# Side-chain replacements in a minibinder against an anti-anti-sigma factor

The target is an anti-anti-sigma factor from Planctomicrobium piriforme.

Target sequence: MTGMQSSFFEVQQHGDVALLVLTPDRMTEEENLEQLDRDWVALTDTYQIRHIVLDLSAVQYMTSAAIAKLIALHRRLVRNEGQLVLCSLQPEVTGTLATSHLLSYFKVAGTPAEALALYA

Starting binder sequence: RSIRELIRERFSLIIGHPEWQRIFLALLESEEEEDEDDSEEYLEDLEEIAEIFLRIMEEARENGDYSLFKDSGSSAEEEIDLFRDVLEIIREAR

Structure prediction before any mutation:
Amino acid sequence: MTGMQSSFFEVQQHGDVALLVLTPDRMTEEENLEQLDRDWVALTDTYQIRHIVLDLSAVQYMTSAAIAKLIALHRRLVRNEGQLVLCSLQPEVTGTLATSHLLSYFKVAGTPAEALALYA
Amino acid sequence: RSIRELIRERFSLIIGHPEWQRIFLALLESEEEEDEDDSEEYLEDLEEIAEIFLRIMEEARENGDYSLFKDSGSSAEEEIDLFRDVLEIIREAR
């Protein structure tokens, strides 16, 4: 996956698992979310990544539109026989997912190390 | 009249769950980068989430928990029926 660059995340390769460390502190603006989604599609389609850990440690707030993009990423990975694991959720983000009744819909770990261990 | 417009119209009536409404509308209006006319993937995503939310509402009503609905018990059945209508439209279009 050499050469993949995004304004919205840094990539760390852990075997066949891509650890994406999100850099924005808010997942709110529609144009940015659309570009983030296009960057995720490049990972799944161009670079054929099927196993993702998404580290949300920097993210303090997200909107329903951001949740929709997470759902779309999860669905693309599942269709490609892959998996999405979220980790490092801050309390407000956890609360947003819980209020939407989607917290149990996603696979969630506390830390990136714990999330990577689910792929072991 | 497009399937997206029918779904949007029905889902706009679900006012008791503004967060769910916003998630569905965002999924519905999500730009498929590839213009693929792959409405099946898009509709599959909507169907899965609609089924999850419908099941949550049905269990809450069965348990007598109306916190997910307007302050009227009759509105719970109306909201459940609206989700069923949306789900039926999605399944027929798939």

All structures and outcomes here are computed predictions, and none has been confirmed by experiment.

## Glu41Asp/Glu44Asp/Glu48Asp

Glu41Asp/Glu44Asp/Glu48Asp scores far below the starting design, which remains the reference. In the binder's third helix, Glu41 and Glu44 form salt bridges with the target's Arg79, while Glu48 pairs with target Arg75 and hydrogen-bonds to target Tyr105. The variant cannot be placed reliably on the target. Aspartate keeps the charge but is one methylene shorter, so three simultaneous replacements may sacrifice too much reach.

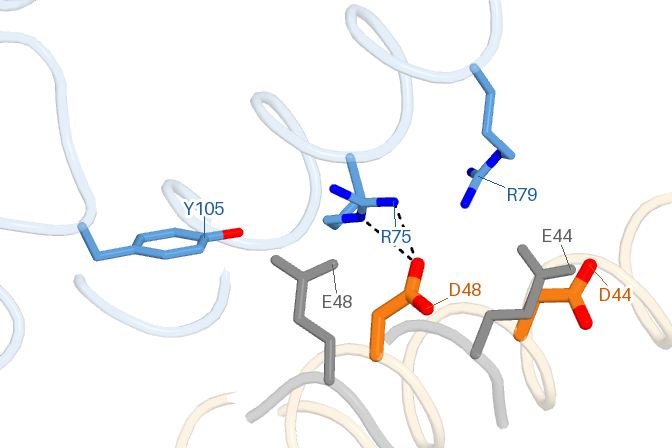
Glu48Asp and Glu44Asp with target Arg75, Arg79 and Tyr105, showing old side chains in gray, new ones in orange and target residues in blue. Here and below, any dashes link polar atoms that lie close in one sampled model; some don't hold up in repeat predictions, and the text doesn't count them.

## Glu19Gln/Glu41Asp

With Glu19Gln/Glu41Asp the modelled interface improves, and this variant becomes the reference. In the binder's second helix, Glu19 hydrogen-bonds to target Ser64 and rests against Ser100; Gln19 instead bonds to Ser100 and touches Thr99. Asp41 preserves the salt bridge to target Arg79, and binder Glu44 gains one to Arg75. A neutral residue may suit the uncharged surface facing position 19, although neither replacement is tested alone.

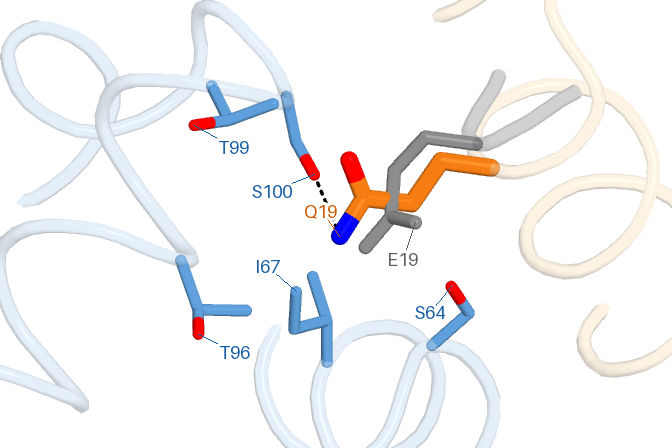
Glu19Gln with target Ser64, Ile67, Thr96, Thr99 and Ser100.

## Ala26Val/Glu33His/Glu48Gln

Ala26Val/Glu33His/Glu48Gln scores far below the reference and is set aside. Binder Val26 sits more fully against target Ala65 and Ala68, and loop position 33 has no stable partner before or after. Gln48 still touches target Arg75 but loses the salt bridge and all contact with Tyr105, while binder Glu44 loses both its salt bridges. The disrupted charge network probably outweighs the added packing.

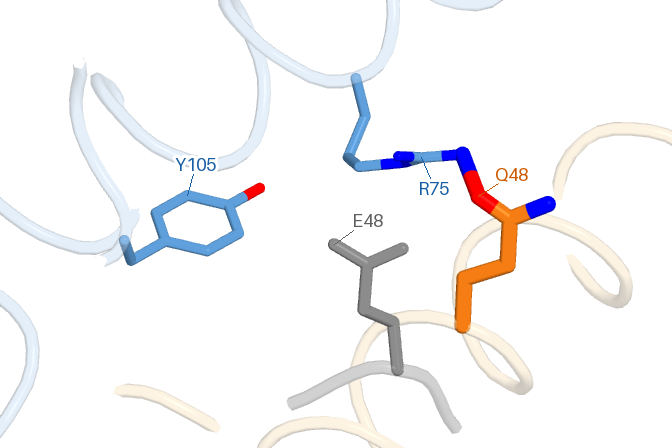
Glu48Gln with target Arg75 and Tyr105.

## Ile49Leu/Ile52Phe/Ala60Asn

Ile49Leu/Ile52Phe/Ala60Asn, all in the third helix, scores above the reference and succeeds it. Binder Leu49 keeps the contacts with target Ile71 and Tyr105, and Asn60 finds no consistent partner in this model. Where Ile52 meets only target Tyr105, Phe52 also reaches Leu102. The larger ring plausibly covers this partly hydrophobic loop more completely, though the gain belongs to the three replacements together.

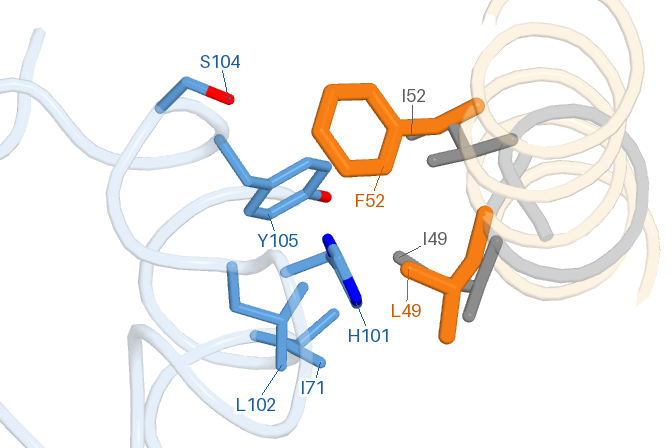
Ile49Leu and Ile52Phe with target Ile71, His101, Leu102, Ser104 and Tyr105.

## Gln19Leu/Trp20Pro/Glu33Arg/Glu34Arg

The modelled interface improves with Gln19Leu/Trp20Pro/Glu33Arg/Glu34Arg, which is adopted as the reference. Binder Leu19 trades a hydrogen bond for packing across target Thr96, Thr99 and Ser100. Pro20 touches Ser100 but gives up the tryptophan's hydrogen bond to that backbone and its contact with target His101. Binder Ile23 gains target Leu102, while Leu49 loses Tyr105.

In the binder's loop, Arg34 has no stable partner and Arg33 lies near target Arg76 and Arg79, a potentially repulsive arrangement. The benefit may therefore come from nonpolar packing along the second helix, for instance between leucine and the threonine methyl groups.

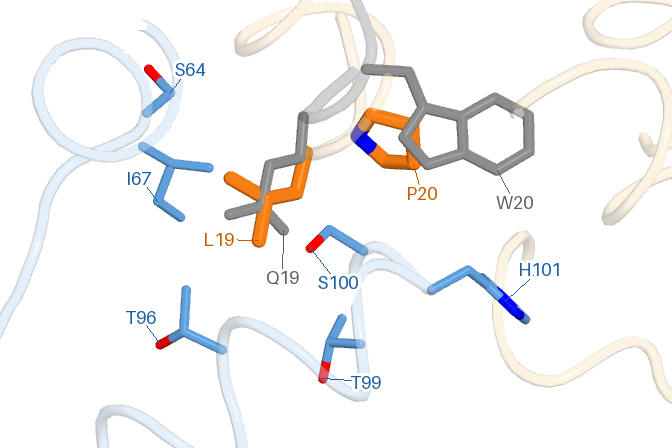
Gln19Leu and Trp20Pro with target Ser64, Ile67, Thr96, Thr99, Ser100 and His101.

## Ile14Leu/Ile56Val/Ser67Lys

Ile14Leu/Ile56Val/Ser67Lys scores about level with the reference, which is retained. Binder positions 14 and 67 make no lasting contact with the target in either form. Val56 rests against target His101 as the isoleucine does, suggesting that this contact can spare a carbon.

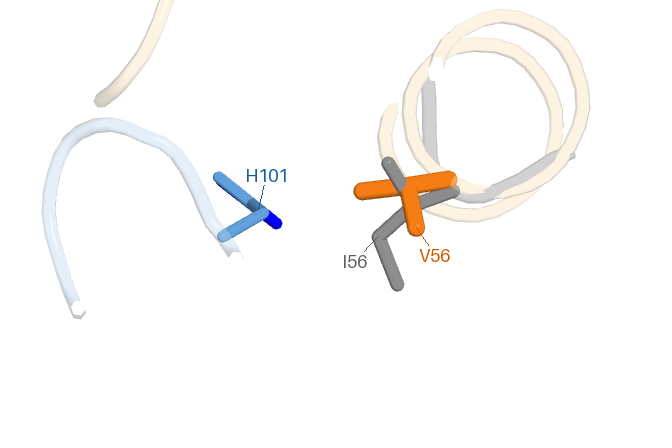
Ile56Val with target His101.

## Leu19Lys/Glu48Met

Under Leu19Lys/Glu48Met the modelled interface deteriorates, and the reference stands. Binder Lys19 retains target Ser100 but loses both threonines, and Pro20 also loses its contact with Ser100. Met48 lies against target Arg75 and Tyr105 but forms neither the salt bridge nor the hydrogen bond. Either the reduced packing or the missing carboxylate could account for the decline.

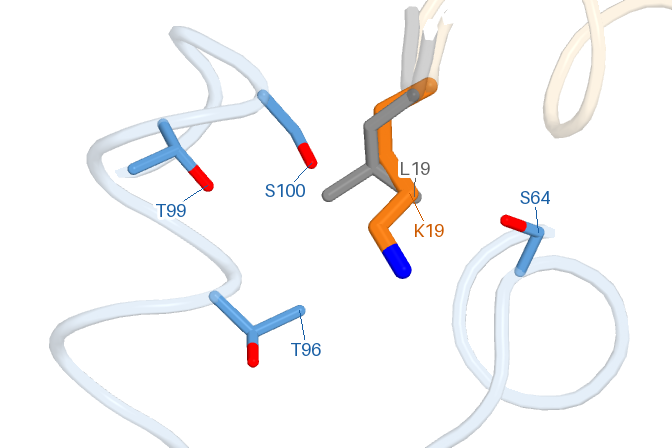
Leu19Lys with target Ser64, Thr96, Thr99 and Ser100.

## Glu48Asp/Ile56Val/Met57Phe

Glu48Asp/Ile56Val/Met57Phe leaves the modelled interface about as good as before and is not carried forward. Binder Asp48 keeps the salt bridge to target Arg75 and the hydrogen bond to Tyr105, while Leu49 takes over the packing against that tyrosine. Val56 still meets target His101, and position 57 remains out of steady contact. In this setting, the carboxylate at position 48 appears to matter more than side-chain length.

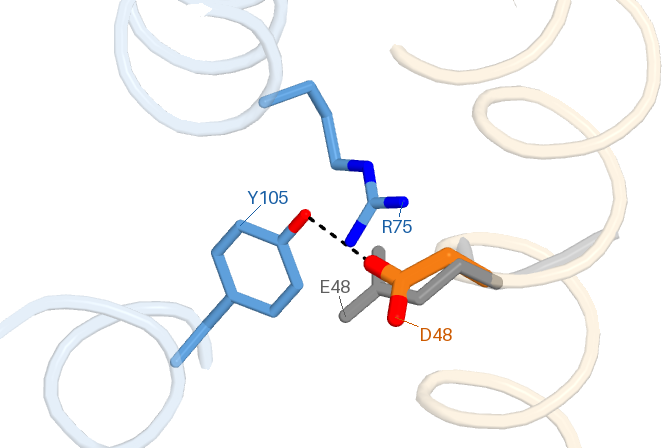
Glu48Asp with target Arg75 and Tyr105.

## Glu48Asp/Leu68Val

Glu48Asp/Leu68Val scores much the same as the reference and does not displace it. Binder Asp48 again preserves both polar interactions, although Glu44 loses its bridge to target Arg75. In the binder's fourth helix, Val68 keeps target His101 but no longer reaches Ser100, a contact that seems dispensable.

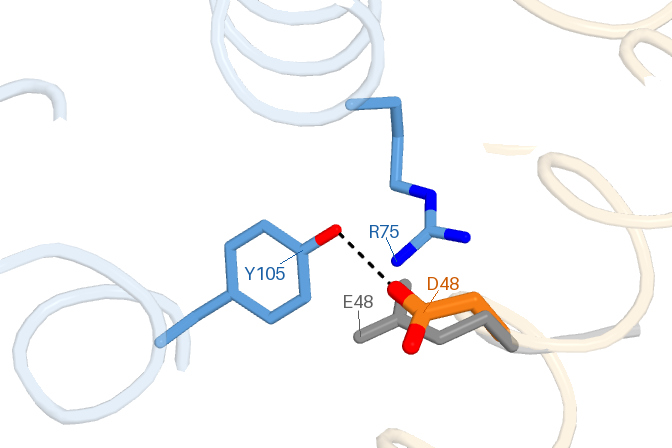
Glu48Asp with target Arg75 and Tyr105.

## Glu44Gln/Leu68Arg

Glu44Gln/Leu68Arg brings no clear change, so the reference is kept. Binder Gln44 forfeits the salt bridges to target Arg75 and Arg79, and Arg68 only grazes His101 where leucine covers both it and Ser100. These losses suggest that both positions are peripheral, with neighbouring binder acids perhaps sufficient to satisfy the arginines.

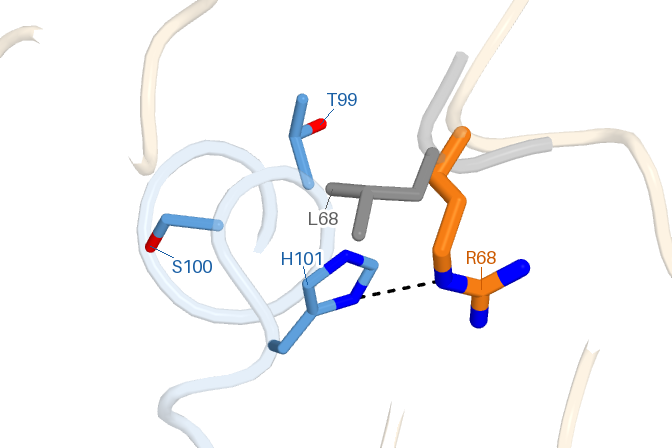
Leu68Arg with target Thr99, Ser100 and His101.

## Leu27Phe/Asp41Leu/Glu44Asp/Phe52Gln

Leu27Phe/Asp41Leu/Glu44Asp/Phe52Gln scores below the reference and is discarded. Binder Phe27 makes fuller contact than leucine with target Ala68, Ile71 and Ala72, but Leu41 and Asp44 lose the salt bridges at their positions. Whereas Phe52 spans target His101, Leu102, Ser104 and Tyr105 in the reference, Gln52 reaches only the tyrosine. Weaker charge pairing and poorer coverage of the loop may both contribute.

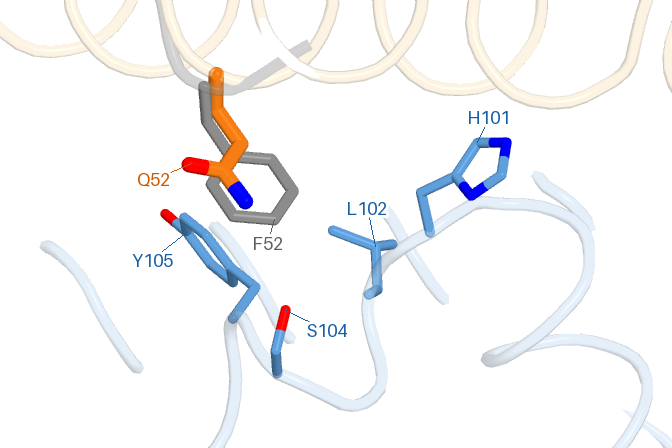
Phe52Gln with target His101, Leu102, Ser104 and Tyr105.

## Glu32Arg/Asp45Tyr/Ile56Ser

The modelled interface deteriorates with Glu32Arg/Asp45Tyr/Ile56Ser, leaving the reference in place. Binder Arg32 removes a like-charge approach to the target's Glu34, and Ser56 adds a hydrogen bond to the target backbone at His101. Tyr45 bonds to the backbone of target Ile71 but surrenders the aspartate's salt bridges to Arg75 and Arg79. Binder Asp41 gains a bridge to Arg75 as Glu44 loses one. The new interactions may not compensate for removing an acid that engages both arginines.

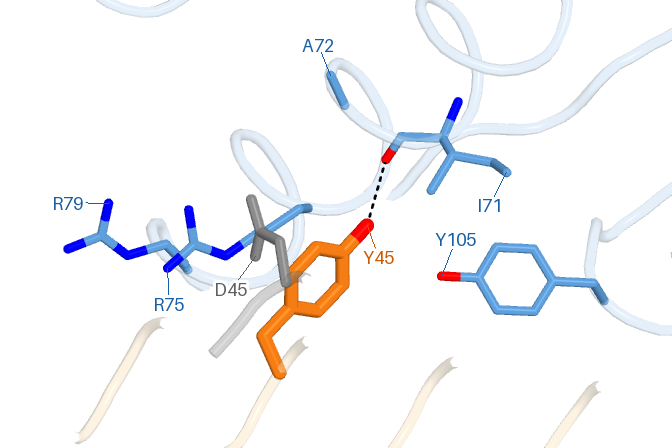
Asp45Tyr with target Ile71, Ala72, Arg75, Arg79 and Tyr105.

## Asp45Thr/Phe52Val/Phe53Met

Asp45Thr/Phe52Val/Phe53Met scores far below the reference and is dropped. Binder Thr45 offers target Arg75 a hydrogen bond in place of the aspartate's salt bridges. Val52 merely brushes target His101, Met53 loses the phenylalanine's contact with Leu102, and binder Glu48 separates from Tyr105. The variant thus erodes both the charged and the aromatic contacts, which probably explains the size of the decline.

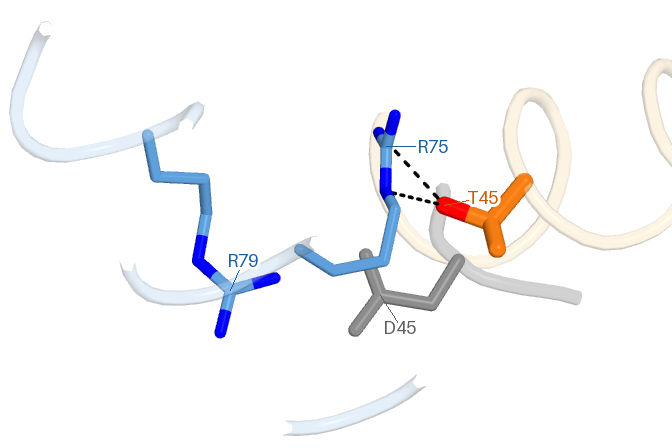
Asp45Thr with target Arg75 and Arg79.

## Glu48Pro/Asn60Tyr

With Glu48Pro/Asn60Tyr the modelled interface deteriorates sharply, and the reference is unchanged. No dependable binding arrangement emerges, so any explanation is an inference. Proline removes the carboxylate that engages target Arg75 and Tyr105 and may distort the binder's third helix. Tyr60 replaces an asparagine that, in the current reference, hydrogen-bonds to target His101.

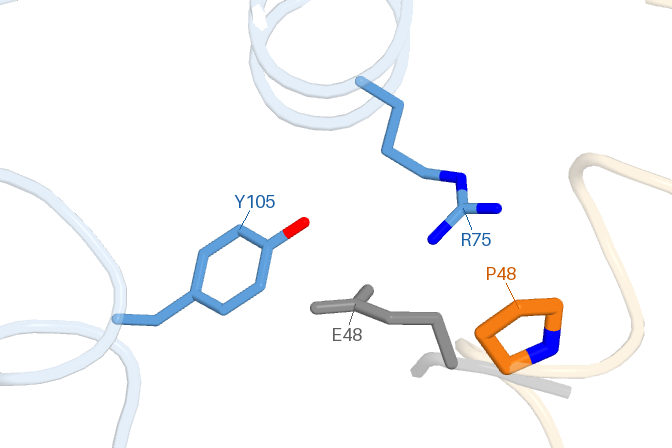
Glu48Pro with target Arg75 and Tyr105.

## Leu19Ile/Glu32Asp/Leu49Met/Phe52Lys

Leu19Ile/Glu32Asp/Leu49Met/Phe52Lys scores far below the reference and is not retained. Its placement is too uncertain to reveal new contacts. The replacements at binder positions 19, 32 and 49 are chemically conservative, though they could disturb packing against the target's threonines or Ile71. Lys52 is the likeliest cause, since it puts a charge where an aromatic ring covers target Leu102 and Tyr105, but its effect is not isolated.

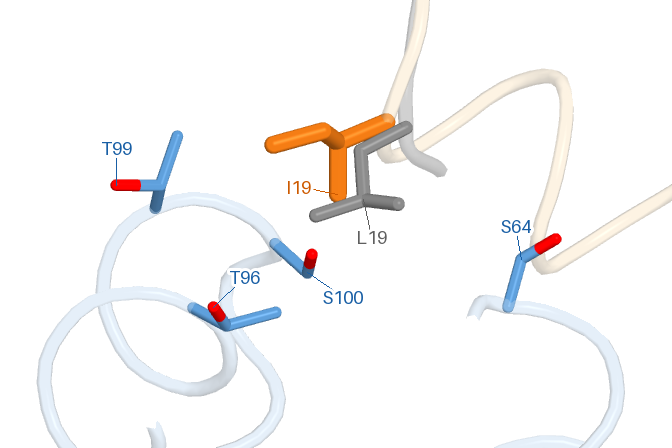
Leu19Ile with target Ser64, Thr96, Thr99 and Ser100.

## Ile23Leu/Leu49Lys/Leu68Tyr

The modelled interface deteriorates greatly with Ile23Leu/Leu49Lys/Leu68Tyr, and the reference holds. Again the binder has no reliable position on the target. In the reference, binder Ile23 meets target Ser64, Ile67 and Leu102, Leu49 meets Ile71, and Leu68 meets Ser100 and His101. A lysine facing the nonpolar Ile71 would probably be costly, although the altered shapes at positions 23 and 68 may contribute.

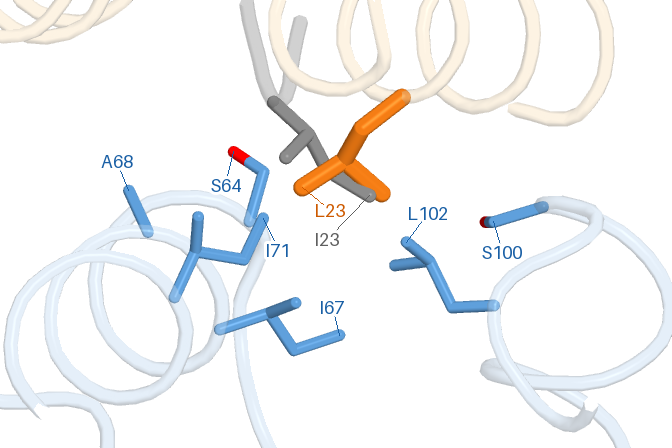
Ile23Leu with target Ser64, Ile67, Ala68, Ile71, Ser100 and Leu102.

## The resulting design

The best design carries Glu19Leu/Trp20Pro/Glu33Arg/Glu34Arg/Glu41Asp/Ile49Leu/Ile52Phe/Ala60Asn. It scores far above the starting design, and its interface is predicted with confidence.

Final binder sequence: RSIRELIRERFSLIIGHPLPQRIFLALLESEERRDEDDSEDYLEDLEELAEFFLRIMEENRENGDYSLFKDSGSSAEEEIDLFRDVLEIIREAR

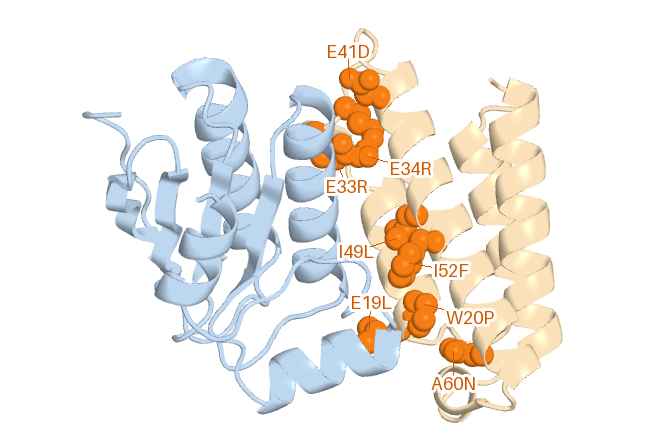
The final complex, with the target in pale blue, the binder in pale orange and side chains that differ from the start as orange spheres.

## What the target asks of a binder

The predictions favor an acidic helix face opposite target Arg75 and Arg79, supplied by binder positions 41, 44, 45 and 48. Position 48 accepts glutamate or aspartate, either of which also bonds to target Tyr105. Every variant lacking an acid at 45 or 48 scores lower, though always alongside other replacements, whereas position 44 can be neutral.

Beside these charges, the predictions favor nonpolar coverage: binder Phe52 and Phe53 over the target loop around Leu102, Leu49 against Ile71, Ile23 against Ile67 and Leu102, and Leu19 across Thr96, Thr99 and Ser100. Position 56 tolerates valine, and position 68 valine or arginine.

The changes to avoid, judging from these combined variants, are lysine at binder positions 19, 49 or 52, a small or polar residue in place of Phe52, proline at 48, and shortening the acids at 41, 44 and 48 all at once.